Mutations in a minibinder against GrpB

The target was the glutamate-rich protein GrpB, from Bacillaceae.

Target sequence: MEVPIPNIKAKPVIDIMVEVTNISEVDKFNSEMEQLGYEVMGEYGIPKRRFFIKGGDNRTHHVHFYEEGNEEIARHLAFRDYMIAHPEEAIKYSELKQTLAEKSPTNITKYIEGKNNYIKAIDDKAETWRKTNLFN

Starting minibinder sequence: MSDELSLRIERISDLDPDNPEHALEYEAAYDLVRKLPPSANLYTEAPSGFRLVISLRRRTMRAFRNGREIAASDEDGILRVGNIVIEFEDAQ

Every binding outcome here came from a prediction of the interface, and the structures too were computed rather than measured.

The first design carried E25V, in the binder's first helix, and its predicted affinity was far higher. The starting binder could not be placed reliably on the target, whereas this one settled with V25 against target I14. Valine probably suited that nonpolar neighbor better than a charged glutamate did. This design became the parent.

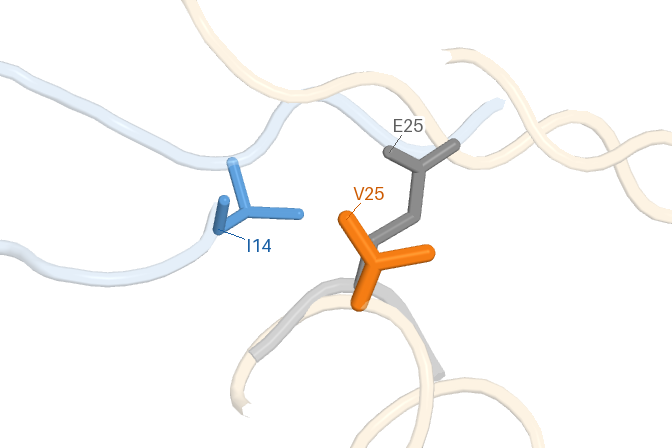
E25V beside target I14, with the old side chain in gray, the new one in orange and the target in blue. Dashes in these pictures mark polar contacts in a single prediction; only those that persist from model to model count as bonds in the text.

K35I, farther along the helix, was predicted to strengthen binding. Lysine had rested against target E32; isoleucine kept that contact and also reached target M33, a plausible partner for a branched hydrocarbon. Elsewhere, binder L24 gained packing and a backbone hydrogen bond with target H61, and binder E27 formed a salt bridge with target K54, suggesting that the whole helix sat better. The mutation was kept.

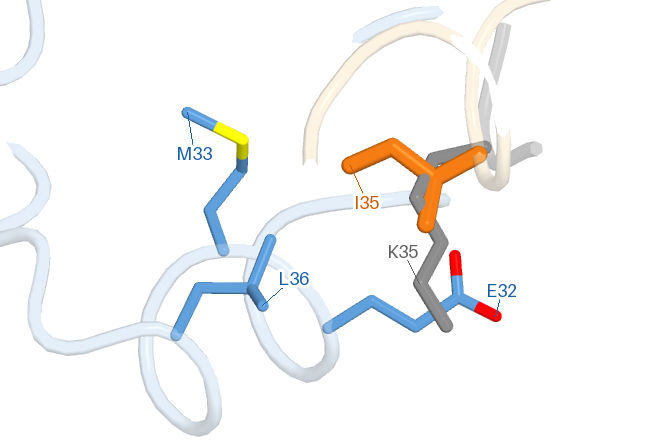
K35I with target E32, M33 and L36.

E45D, in the binder's second strand, left predicted affinity about where it was. Both residues made a backbone hydrogen bond with the backbone of target D15, which a shorter side chain need not disturb. Aspartate also put its negative charge near that of D15, at no evident cost. The parent kept glutamate.

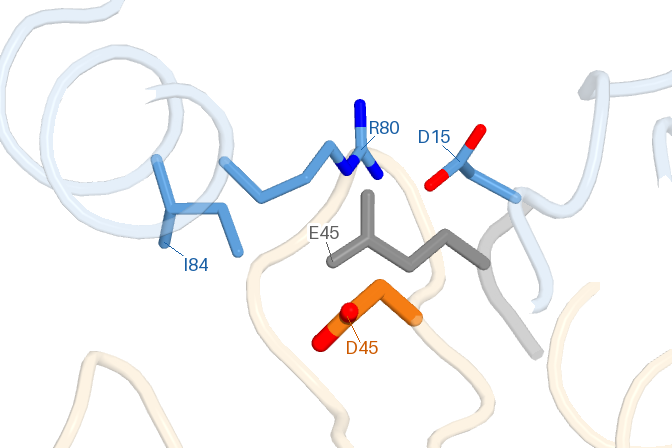
E45D with target D15, R80 and I84.

On the same strand, Y43L was neither favored nor disfavored by the calculation. Leucine preserved the backbone pairing with target M17 but gave up the ring's packing on target M17 and E19. The links from binder L24 to target H61 and from binder E27 to target K54 also disappeared. The contacts did not explain why these losses cost so little, and tyrosine stayed.

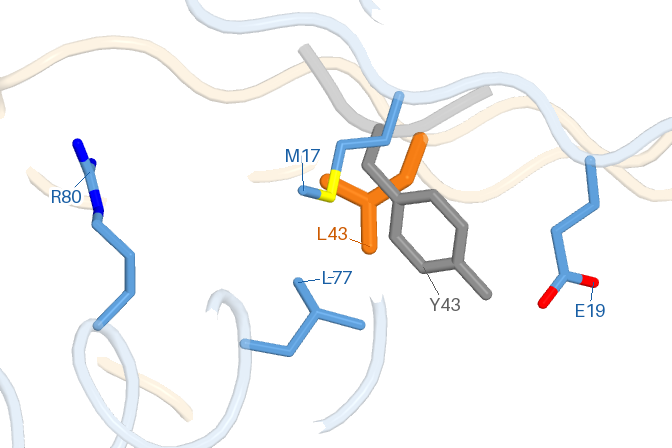
Y43L among target M17, E19, L77 and R80.

Back in the helix, L24V gave a design about as likely to bind as the parent, by the model. Leucine had touched target I14 and H61, with a backbone hydrogen bond to the latter, while the shorter valine held only I14. Binder V25, E27 and L32 also lost their respective contacts with target I14, K54 and V63. The remaining nonpolar contact may have been enough, but the mutation was not adopted.

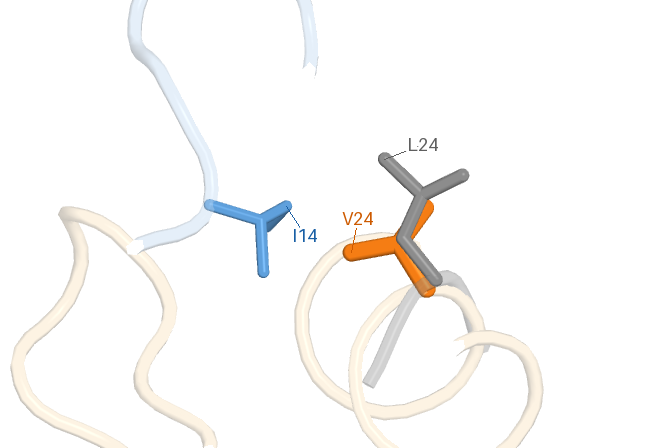
L24V near target I14, with the old binder laid onto the new pose.

A40Q, in the loop before the second strand, was predicted to weaken binding greatly. Alanine had only grazed target V18, E19 and V20. Glutamine lay against V20 and hydrogen-bonded to its backbone, so the contacts alone did not account for the drop. Perhaps a long polar side chain was costly to fit so close to the paired strands. Alanine was retained.

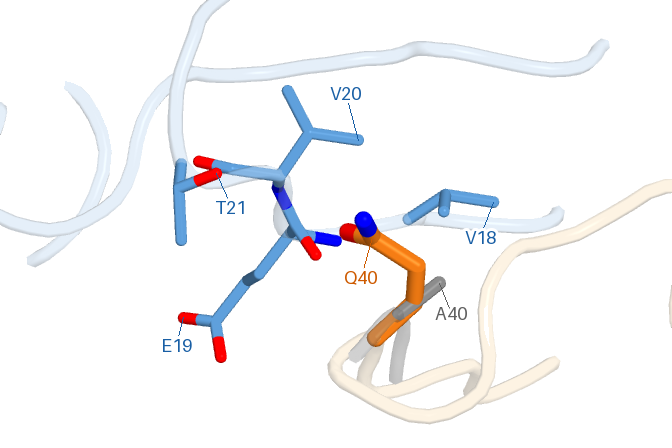
A40Q alongside target V18, E19, V20 and T21.

The calculation favored the next mutation, T44F, in the second strand. Threonine and phenylalanine both leaned on target I16, but the ring offered a larger, wholly nonpolar surface, which probably covered the isoleucine better. Meanwhile, binder L42 gained contact with target V18, and binder L32 lost contact with target V63. F44 joined V25 and I35 in the parent.

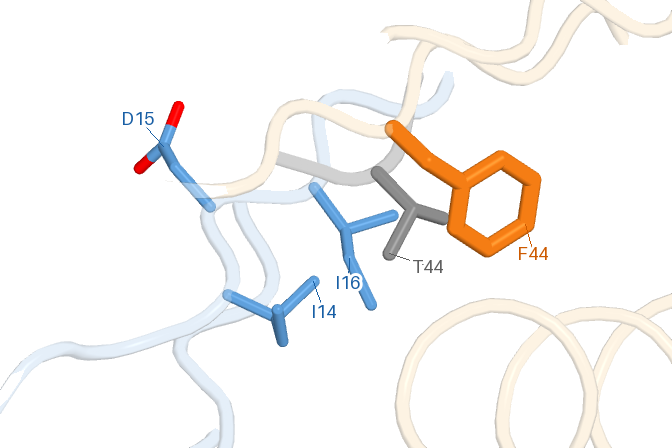
T44F with target I14, D15 and I16.

L32I, in the helix, made no appreciable difference to predicted binding. Leucine had nestled against target I16 and M33, and isoleucine met target V63 instead. This looked like an even exchange of hydrophobic partners, and the parent kept leucine.

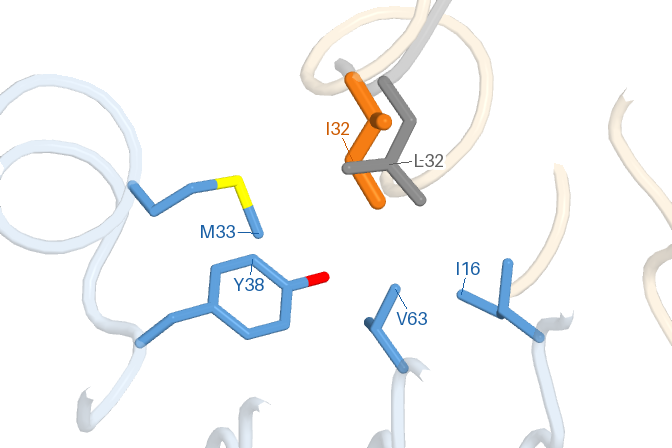
L32I among target I16, M33, Y38 and V63.

With E21G, earlier in that helix, predicted affinity was essentially unchanged. Glutamate had brushed target P12 and I14, and glycine retained only a faint contact with I14. The side chain apparently contributed little at this edge of the interface. The mutation was not carried forward.

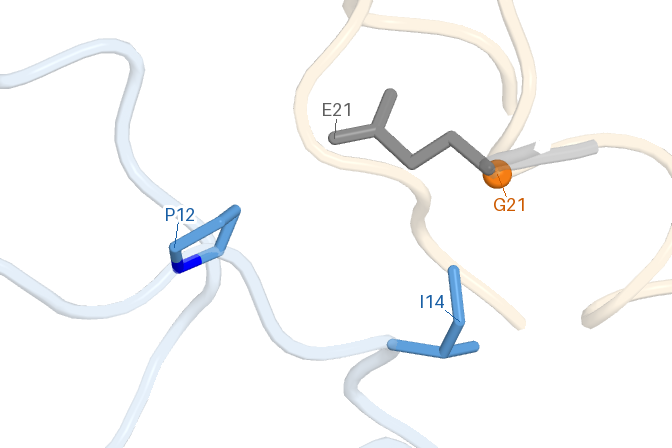
E21G near target P12 and I14.

F44Y added a hydroxyl to the ring on the second strand, and predicted affinity was lower. Either ring lay against target I16, and binder L32 even regained target V63, so no lost contact explained the result. One possibility was that the hydroxyl was partly shielded from water without a hydrogen-bonding partner to compensate. Phenylalanine stayed.

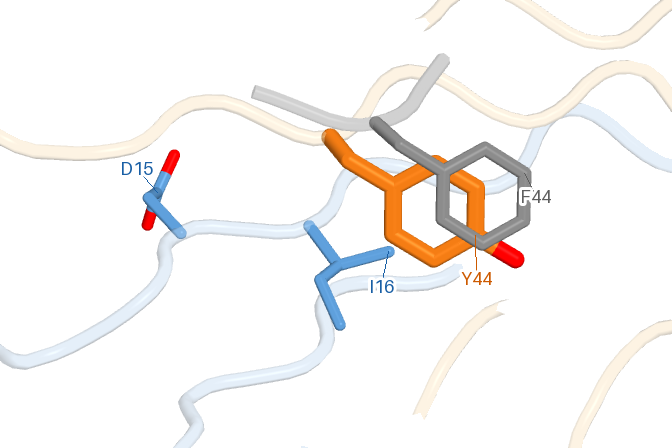
F44Y beside target D15 and I16.

The calculation was indifferent to S39N, in the loop after the helix. Serine had skimmed target E19, T21 and E68, while asparagine skimmed only T21. Both small polar residues probably faced mostly solvent, and the parent was left alone.

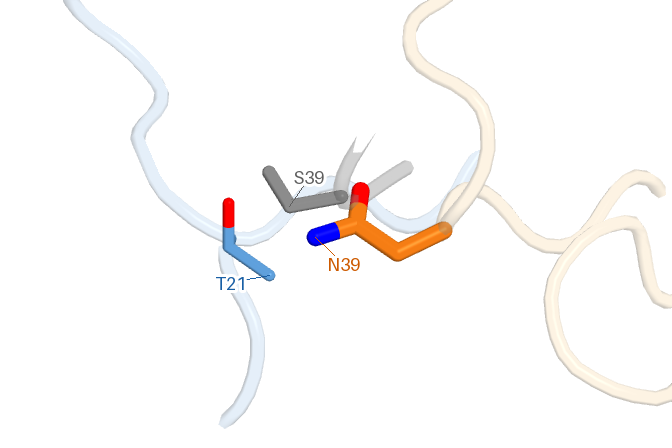
S39N next to target T21.

P37F, in the same loop, made the design far less likely to bind, by the model. Proline had sat against target F29, and phenylalanine reached target V20, V26 and F65 as well. Binder Y43 and R51 gained packing on target I73 and L77, respectively, and binder A46 gained a backbone hydrogen bond to target R80. These additions did not explain the outcome. Proline's rigidity may have held the loop in shape, or the bulky ring may have shifted the binder into a poorer fit. Proline was kept.

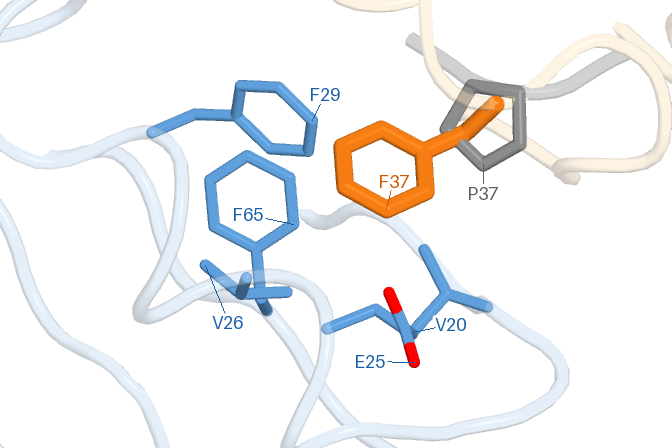
P37F with the target's V20, E25, V26, F29 and F65.

N66S, in a later loop, had little effect on predicted affinity. Asparagine had made glancing contact with target I84, and serine had no consistent partner. The position seemed too peripheral for this swap to matter, and asparagine remained.

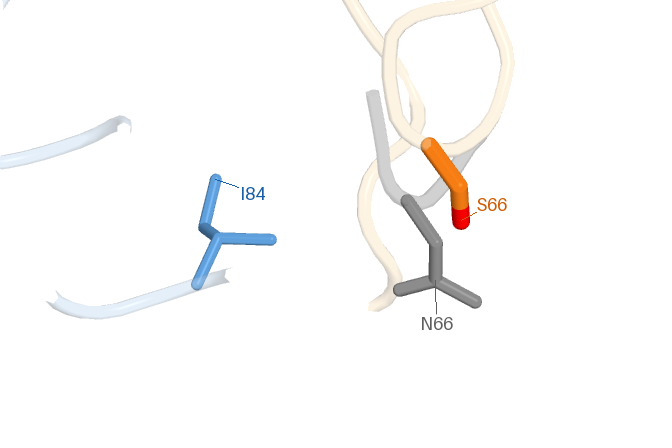
N66S near target I84.

S39Q, back in the loop after the helix, came out level with the parent in the calculation. The longer glutamine rested on target T21, where serine had only light contacts with target E19, T21 and E68. As with asparagine, a different polar residue seemed to offer little at this likely exposed site, so serine stayed.

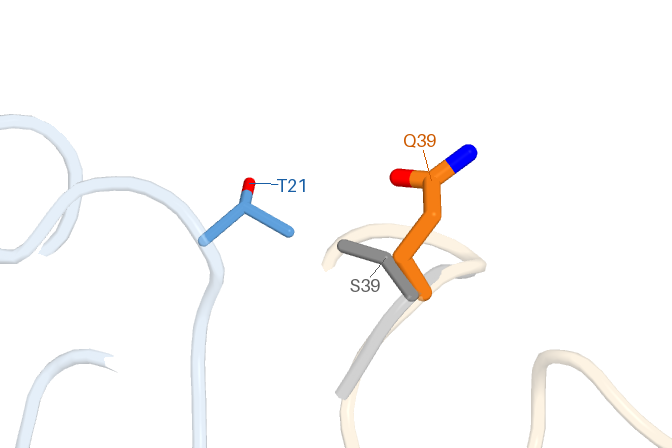
S39Q next to target T21.

Y43F removed a hydroxyl from the second strand, and predicted binding held steady. Phenylalanine reproduced tyrosine's backbone pairing with target M17 and its packing, in this parent, on target M17 and L77. Binder L32 also picked up target V63. Together with the earlier leucine variant, this suggested that the backbone mattered more here than the exact hydrophobic side chain. The parent did not change.

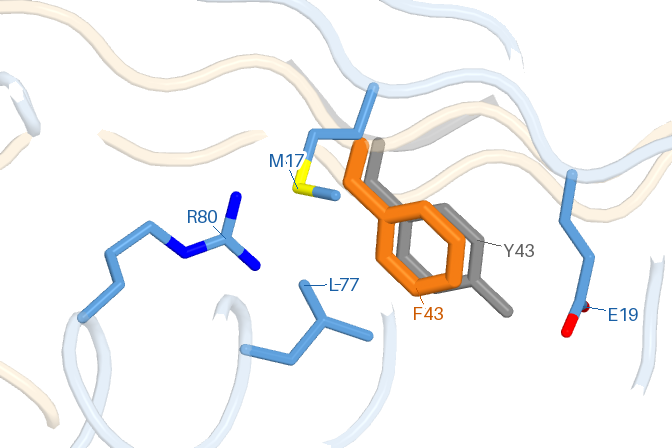
Y43F among target M17, E19, L77 and R80.

A46W, at the end of that strand, was strongly disfavored by the calculation. Alanine had scarcely reached target I14, whereas tryptophan pressed against it. Binder Y43 gained contact with target E19, but binder L24 lost its backbone hydrogen bond to target H61. Since the helix also rested on I14, the large indole may have crowded it. The mutation was dropped.

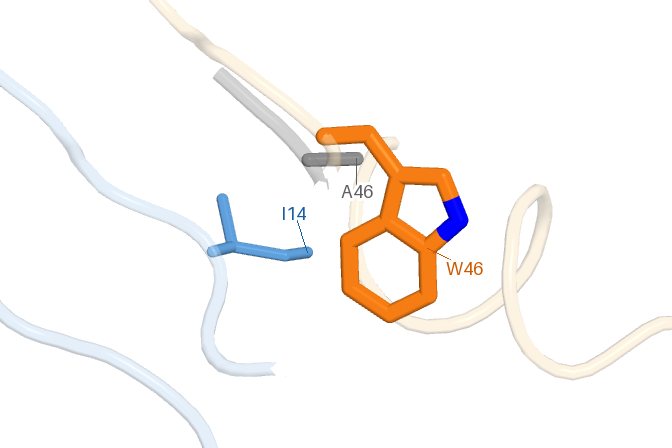
A46W beside target I14.

E45N, on the same strand, was predicted neither to strengthen nor to weaken binding. In this parent, glutamate paired with the backbone of target D15, lay near its like charge and touched target R80. Asparagine kept the pairing while losing both the repulsion and the R80 contact. Those effects may have canceled or, given the aspartate result, both may have been small. Glutamate remained.

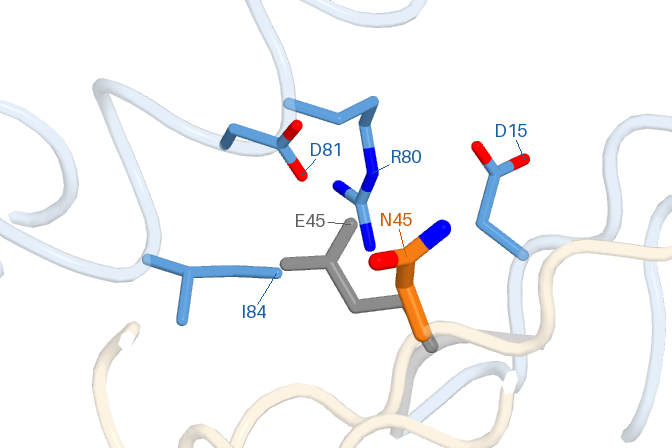
E45N with target D15, R80, D81 and I84.

The best design overall combined E25V, K35I and T44F. Its interface was modeled with confidence, and its predicted affinity was far higher than that of the starting binder.

Its sequence was: MSDELSLRIERISDLDPDNPEHALVYEAAYDLVRILPPSANLYFEAPSGFRLVISLRRRTMRAFRNGREIAASDEDGILRVGNIVIEFEDAQ

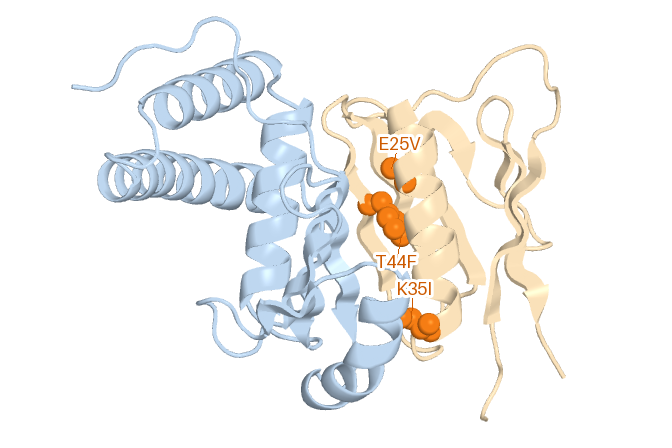
The whole complex, with the target in pale blue, the binder in pale orange and the side chains from E25V, K35I and T44F as orange spheres.

What, then, did this target want from a binder? The predictions favored a strand paired with the target's own, beside a helix covering nonpolar surface. Binder N41, Y43 and E45 made backbone hydrogen bonds with target E19, M17 and D15, while binder L42 and F44 covered target V18 and I16. From the helix, L24 and V25 met target I14, and L32 and I35 met target M33. In the following loop, L36 lay on target V18 and F65, and P37 on target F29. Binder E27, R51 and R57 formed salt bridges with target K54, D81 and E68, though none was mutated to test its worth.

The clearest predicted preferences were for hydrophobic side chains on the binder: valine over glutamate at 25, isoleucine over lysine at 35, and phenylalanine over threonine or tyrosine at 44. Positions 24, 32 and 43 tolerated the hydrophobic alternatives tried, and 39, 45 and 66 the polar ones. The calculation favored keeping proline at 37 and small alanines at 40 and 46. The changes to avoid were the larger residues tried at those sites, which added contacts yet were predicted to weaken binding greatly.